The target was a GntR family transcriptional regulator from an Acidobacteriota bacterium.

Target sequence: MIRHEHRRGPEMAEMFTLRPAGGPIWKQIEETIRRVISSRQLRAGDPVPSVRQLARTLSVTPNTVERAYQRLIAAGVLISRRGRGTFVAEIADAANSSGREQMLQEAAMRFAAMASAVGAPLDEAVNELEAAYRRLDDVSSAAQ

Starting nanobody, numbered sequentially along the chain: EVQLVESGGGLVQAGGSLRLSCVASGITLRNNFVAWYRQPPGNERDWVATIWFGWISYADSVKGRFTVSRDNAKNTLYLQMNSLEPEDTATYYCWDSFSKIWGQGTLVTVSS

A model of the two together, with the target as the first chain:
Amino acid sequence: MIRHEHRRGPEMAEMFTLRPAGGPIWKQIEETIRRVISSRQLRAGDPVPSVRQLARTLSVTPNTVERAYQRLIAAGVLISRRGRGTFVAEIADAANSSGREQMLQEAAMRFAAMASAVGAPLDEAVNELEAAYRRLDDVSSAAQ
Amino acid sequence: EVQLVESGGGLVQAGGSLRLSCVASGITLRNNFVAWYRQPPGNERDWVATIWFGWISYADSVKGRFTVSRDNAKNTLYLQMNSLEPEDTATYYCWDSFSKIWGQGTLVTVSS
Repeated sequence: MIRHEHRRGPEMAEMFTLRPAGGPIWKQIEETIRRVISSRQLRAGDPVPSVRQLARTLSVTPNTVERAYQRLIAAGVLISRRGRGTFVAEIADAANSSGREQMLQEAAMRFAAMASAVGAPLDEAVNELEAAYRRLDDVSSAAQ
Repeated sequence: EVQLVESGGGLVQAGGSLRLSCVASGITLRNNFVAWYRQPPGNERDWVATIWFGWISYADSVKGRFTVSRDNAKNTLYLQMNSLEPEDTATYYCWDSFSKIWGQGTLVTVSS
């Protein structure tokens, strides 16, 4: 049984805290937005605040919020609509637990088939996949 | 049709408290980026506080005295104002960033 020493908060507000010890701030913003989408608090087609609006609310630089938004857009979780702002993507609902599993399974089957065709054993294929994840992280970091 | 209706304003002595309400229809405040603004007589609207889900921010001039909260069941945003000062005298508005709709405002007068 784990209880916060926290007293009951304001009756009506949900308080989210960004913590320096909780990892990079942009990552915490991304994680929180993913969580509110997966819990259906934000739904496909719902708007999110502009980069400037959220940066002001969180007392962080716009670049920090921009980095989180760009990662969510690259992942297909958010979409930018020119002249209208940023919204929760329709794919975010399709990428919930069941649709997400199907997308991963199809991609994994294609990868495994290619790896088998070139004679790569499982260990080699896993190593290449891990390297691909590292390359994607480097590209995302450089997009600042 | 989106509507925001503020209430709870009135005359109060310095040091007193008021709670303002903003009732929304046509939108769900839980999901929306909403804010309180105030317009002192003869001046521009000033930002007071913003809320989006669990993220809340306040203007420096009101920190520690004002509290924003939301009742999702009633689709209502609140502004609890404590330790009121004469410079808090203004018409208070709620505003929804996504629909860009303002409420009609509620007047708060703080007497010396």

All structures and changes in binding described here came from computation, not from measurement.

## Mutant 1: F53N

F53N, in CDR2, came out behind the starting design in the prediction. The phenylalanine had packed against target residues F16, Q41 and L42, and with asparagine the complex could not be modelled reliably. A small polar amide was probably a poor partner for this largely hydrophobic patch.

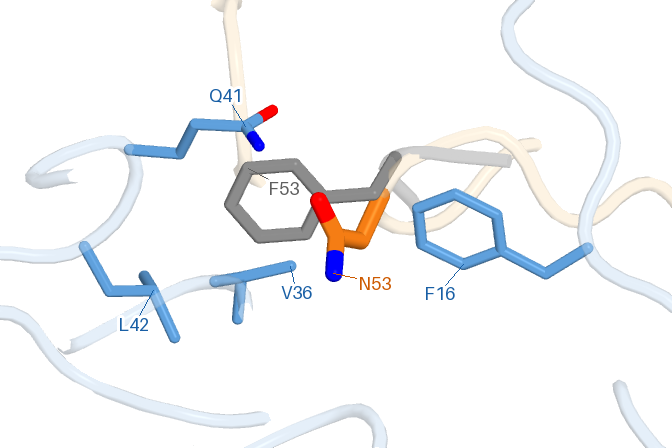
F53N overlaid on the earlier pose near target F16, V36, Q41 and L42, with the old side chain gray, the new one orange and target residues blue. The close-ups each come from a single predicted structure, whose polar contacts are dashed; the text follows the consensus of the predictions, so the two can differ.

## Mutant 2: S97D

The calculation favored S97D, in CDR3, and it became the baseline. Serine had hydrogen-bonded to target Q53. Aspartate instead packed against Q53 and hydrogen-bonded to both the backbone and side chain of target S50, where its carboxylate probably found well-placed donors.

The binder also shifted. Its Y37 took up a hydrogen bond to target Q53, while its W52 and W55 gained packing on target F16 and M12, respectively. Packing was lost between binder R30 and target Q41, binder W52 and target L54, and binder F53 and target F16.

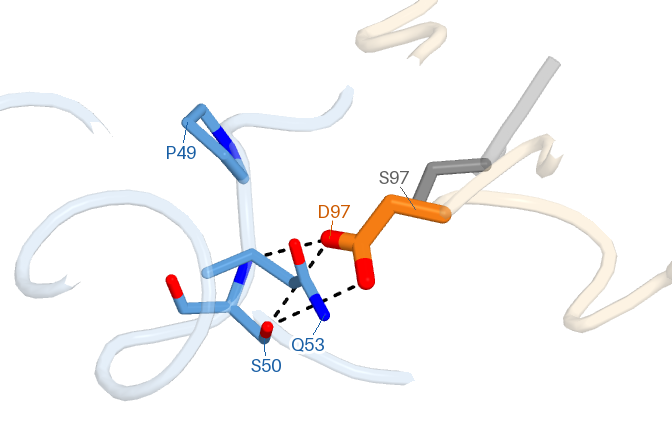
S97D beside target P49, S50 and Q53.

## Mutant 3: K100H

K100H, also in CDR3, fell behind the S97D baseline in the prediction. The lysine had only grazed target S50, yet the histidine mutant had no dependable pose. So faint a contact did not explain the result.

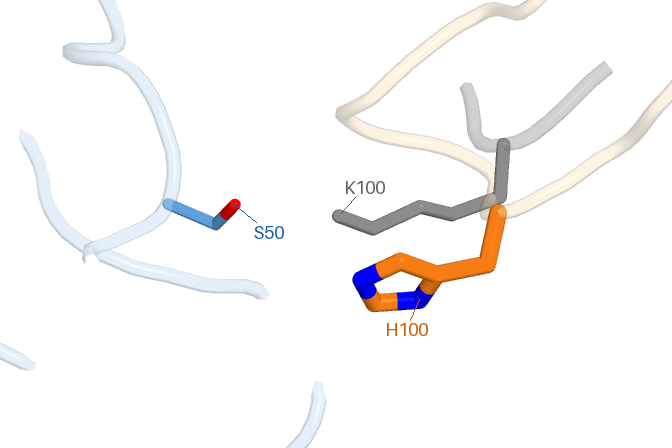
K100H near target S50.

## Mutant 4: R30N

R30N, in CDR1, came out ahead in the prediction, making S97D/R30N the baseline. The arginine had hydrogen-bonded to target Q41 in the starting design, but by now it had no lasting contact, and asparagine made none either. The pose moved, and a backbone-to-backbone hydrogen bond between binder I56 and target M12 disappeared. These contacts offered no clear reason for the gain.

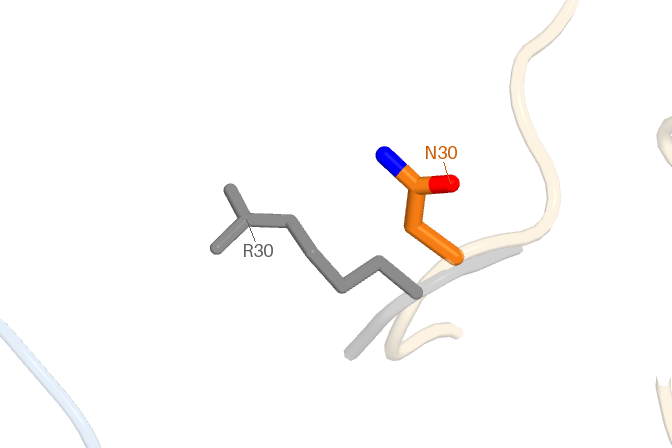
R30N, with no target residue near enough to be shown.

## Mutant 5: W55I

The calculation strongly disfavored W55I, in CDR2. Tryptophan had lain against target M12, M15 and T57, whereas the isoleucine mutant could not be placed with confidence. Isoleucine is hydrophobic too, so the loss suggested a need for the breadth of the indole ring.

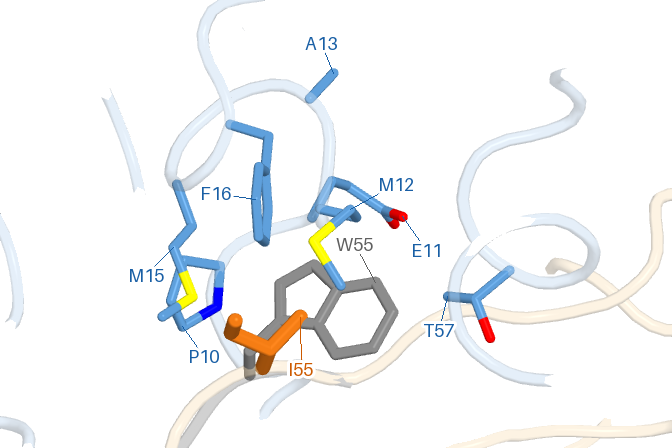
W55I overlaid on the earlier pose, near target residues including M12, M15, F16 and T57.

## Mutant 6: F98W

F98W, in CDR3, finished far behind the baseline in the prediction. Phenylalanine had packed along the target loop residues P47, V48 and P49, but tryptophan kept only P47. The pose shifted, bringing binder F53 against target V36. The larger ring apparently could not settle on the loop in the same way.

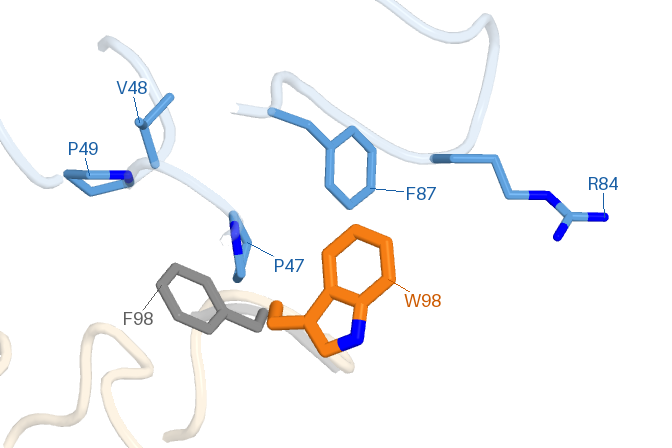
F98W beside target P47, V48, P49, R84 and F87.

## Mutant 7: W55K

W55K was heavily disfavored by the calculation. With lysine in place of the tryptophan that had covered target M12, M15 and T57, no trustworthy pose emerged. A flexible, charged chain seemed no better able than isoleucine to replace a broad ring against the methionines.

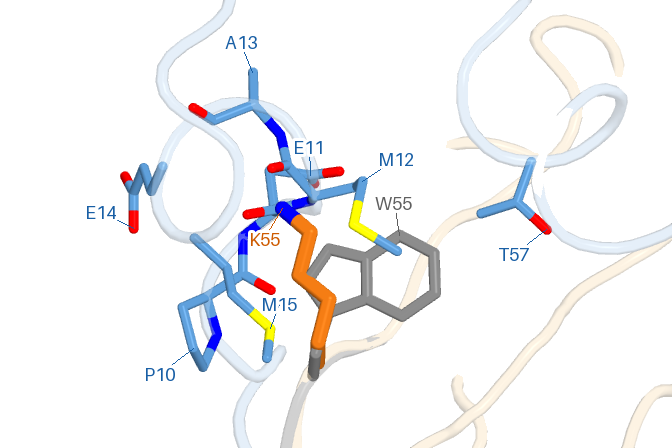
W55K overlaid on the earlier pose, near target residues including E11, M12, M15 and T57.

## Mutant 8: F98I

The prediction put F98I behind the baseline. Isoleucine held on to target P47 but lost V48 and P49. Binder W52 gained packing on target V48 and a hydrogen bond to the backbone of target P47. Binder F53 traded target Q41 for D46, and binder F33 lost target L54. These rearrangements apparently did not make up for removing the flat ring from the loop.

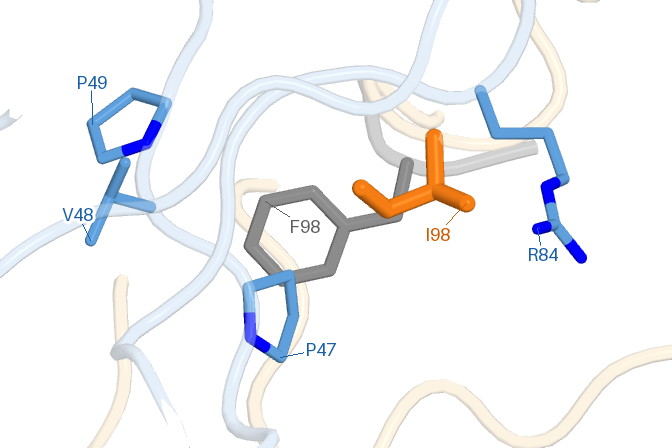
F98I beside target P47, V48, P49 and R84.

## Mutant 9: I56N

I56N, in CDR2, was disfavored by the calculation. Isoleucine had brushed target G9, P10 and E11, and asparagine made similarly faint contact with P10 through A13. Elsewhere, binder F98 lost target V48 and gained target F87. That change may have contributed, but the contacts at position 56 itself explained little.

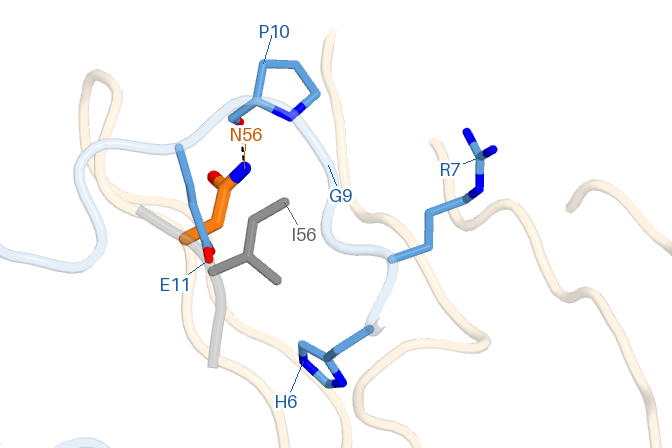
I56N near target H6, R7, G9, P10 and E11.

## Mutant 10: F53L

F53L came out ahead in the prediction, and the baseline became S97D/R30N/F53L. Phenylalanine had packed on target Q41 and L42, while leucine kept only L42. Together with the earlier asparagine mutant, this suggested that the site needed a hydrophobic side chain but not an aromatic one. Why leucine did better was not evident from the contacts.

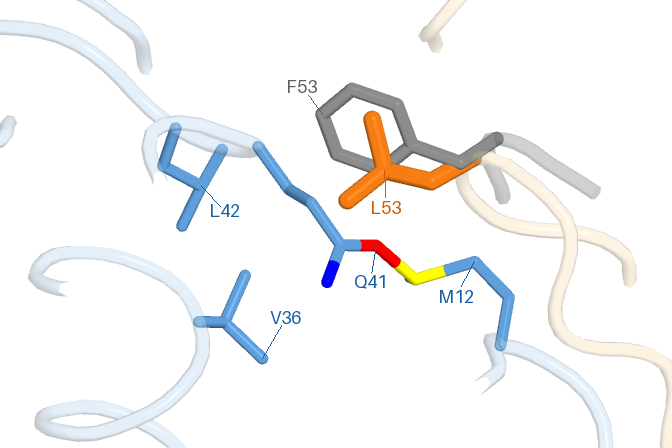
F53L beside target M12, V36, Q41 and L42.

## Mutant 11: F98D

With F98D, the design dropped far behind the new baseline in the prediction. Aspartate packed on target P47 alone, giving up V48 and P49, and its charge was probably ill suited to this nonpolar surface. Binder I56 regained its backbone hydrogen bond with target M12, but binder T50 lost both its hydrogen bond and its packing with target T57, and binder W55 came off target F16.

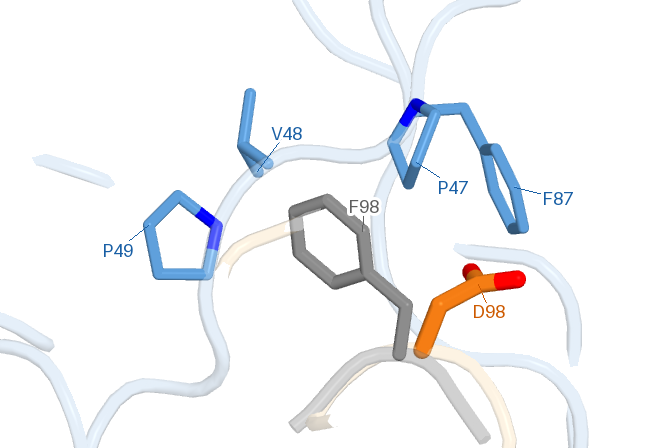
F98D beside target P47, V48, P49 and F87.

## Mutant 12: D97W

The calculation disfavored D97W by a wide margin. Aspartate had hydrogen-bonded to target S50 and packed on target Q53, and the tryptophan mutant yielded no reliable pose. Tryptophan cannot accept hydrogen bonds as a carboxylate does, and its bulk may also have crowded this polar site.

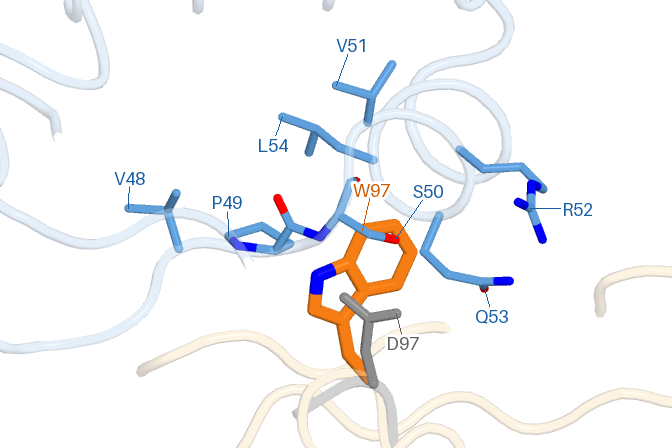
D97W overlaid on the earlier pose, near target V48 through L54.

## Mutant 13: G54N

G54N, in CDR2, came out about level with the baseline in the prediction and was not kept. Glycine had made no consistent contact, and asparagine only skimmed target M12, A13, M15 and Q41. There seemed to be room for this side chain, but little for it to grip.

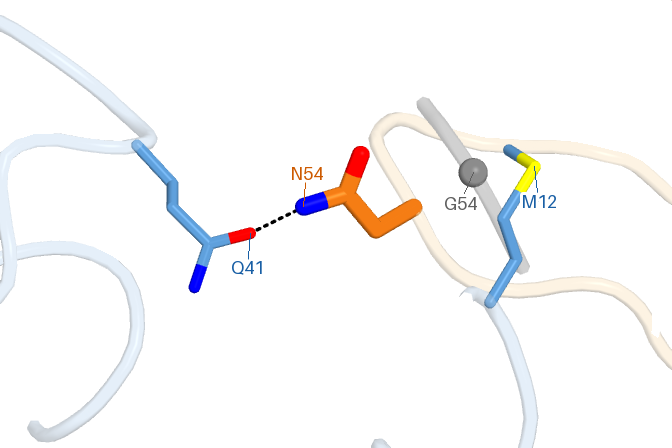
G54N near target M12 and Q41.

## Mutant 14: F98L

F98L trailed far behind in the prediction. The pose shifted, and leucine packed on target P47 and F87 instead of the stretch from P47 to P49. Like tryptophan, isoleucine and aspartate, it lost V48 and P49, which suggested that the loop depended on the particular shape of phenylalanine.

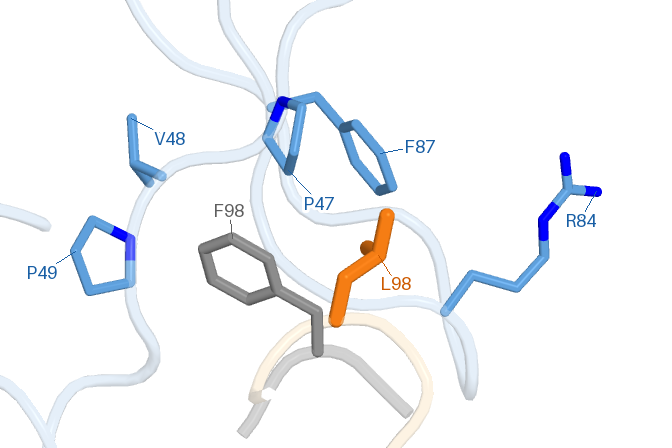
F98L beside target P47, V48, P49, R84 and F87.

## Mutant 15: F33Y

The calculation disfavored F33Y, in CDR1. Phenylalanine had packed on target P49, Q53 and L54. Tyrosine lost L54 but added hydrogen bonds to target T57 and the backbone of target Q53.

As the pose shifted, binder N31 gained a hydrogen bond to target D46, and binder W52 gained packing on target V48 and L54. However, binder Y37 lost its hydrogen bond to target Q53 and its packing on target R56, and binder W47 lost target T57. Accommodating the hydroxyl may have cost more in these framework contacts than the new bonds returned.

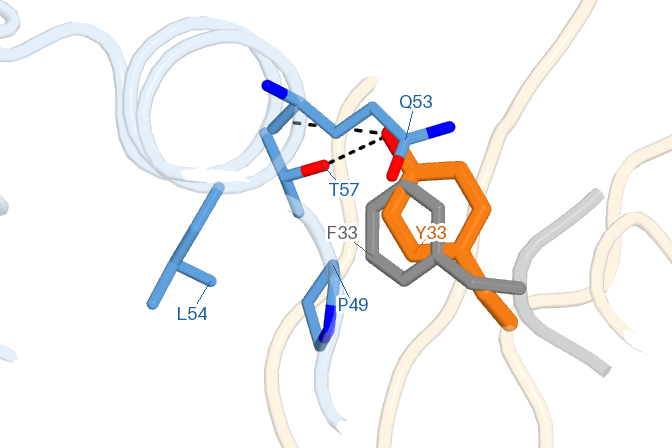
F33Y beside target P49, Q53, L54 and T57.

## Mutant 16: W52I

W52I, in CDR2, was strongly disfavored by the calculation. Tryptophan had bridged target M15, F16, L42 and P49, and with isoleucine the binder's position became uncertain. The smaller side chain probably could not span this hydrophobic surface.

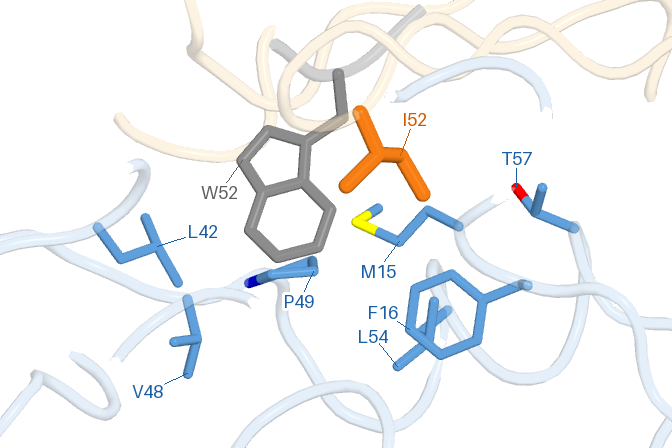
W52I overlaid on the earlier pose, near target residues including M15, F16, L42 and P49.

## Mutant 17: T50D

In the prediction, T50D in CDR2 ended up behind the baseline. Threonine had both packed against and hydrogen-bonded to target T57. Aspartate kept a hydrogen bond there and formed a salt bridge with target R56, but gave up the packing.

The pose moved, with binder N31 hydrogen-bonding to the backbone of target Q41 and binder W52 gaining target V48 and L54. Binder F33 lost target L54, and binder Y37 again lost target Q53 and R56. As with F33Y, an attractive new polar bond seemed not to repay the disturbance around it.

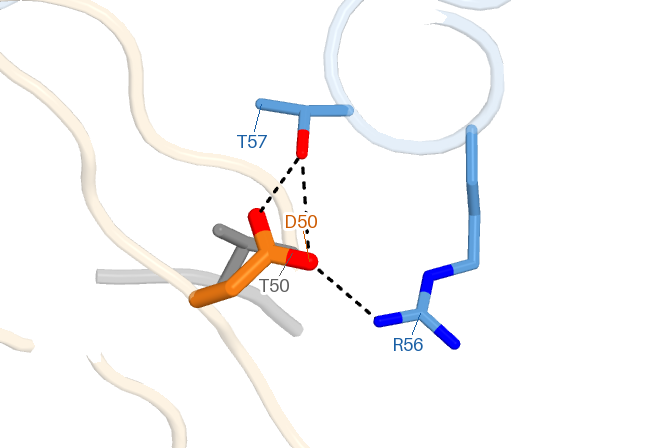
T50D beside target R56 and T57.

## Mutant 18: D97S

Restoring the original serine with D97S left the design far behind in the prediction. Without the aspartate that had hydrogen-bonded to target S50 and packed on target Q53, no convincing pose was found, although serine had supported one in the starting design. Since both a smaller and a larger residue fared poorly here, the carboxylate itself was probably what mattered.

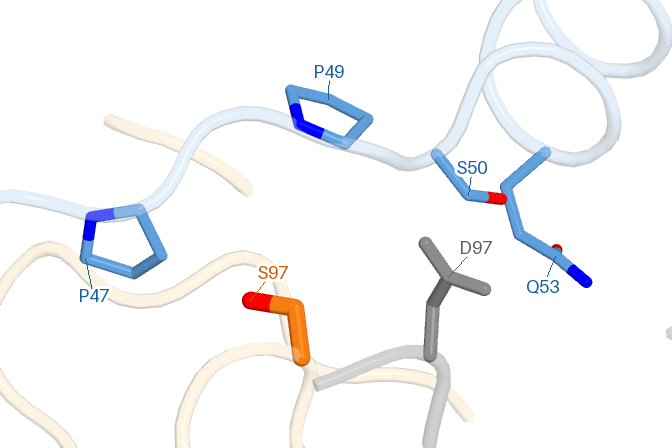
D97S near target P47, P49, S50 and Q53.

## The final design and the target's preferences

The best design was S97D/R30N/F53L, which came out far ahead of the start in the prediction and had a confidently modelled interface.

Final sequence: EVQLVESGGGLVQAGGSLRLSCVASGITLNNNFVAWYRQPPGNERDWVATIWLGWISYADSVKGRFTVSRDNAKNTLYLQMNSLEPEDTATYYCWDDFSKIWGQGTLVTVSS

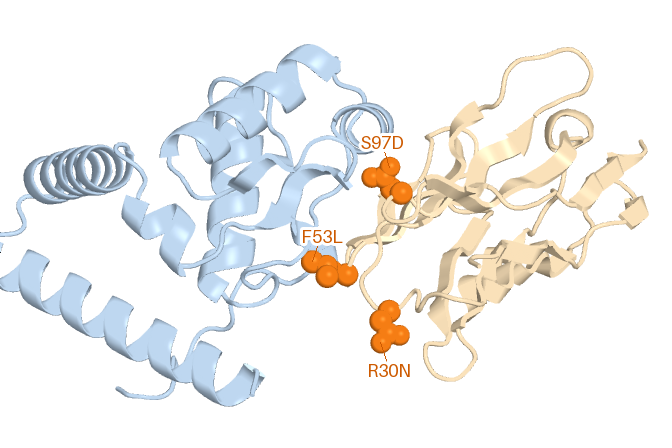
The whole final complex, with the target pale blue, the binder pale orange and the side chains that differ from the start as orange spheres.

The predictions favored broad hydrophobic cover from the binder's CDR2: W52 over target M15, F16, L42 and P49, and W55 over target M12, M15, F16, L54, T57 and L58. Beside them, binder position 53 did best with leucine against target L42. In CDR3, they favored aspartate at 97 to hydrogen-bond with target S50, and phenylalanine at 98 to lie along target P47, V48 and P49.

The target helix from Q53 to T57 was best served by the residues already there: binder F33 packing on Q53 and L54, and binder T50 bonding to and packing on T57. Binder Y37, W47 and W95 also met this helix, though they were never mutated. At the margins, the calculation preferred binder N30, I56 and K100 to the alternatives tried, for reasons the contacts left unclear, and was indifferent between glycine and asparagine at 54.

The predictions argued against shrinking the CDR2 tryptophans, putting polar or charged groups on the hydrophobic patches, and replacing binder D97 or F98. They also argued against adding a hydrogen bond or salt bridge at the price of established packing and framework contacts.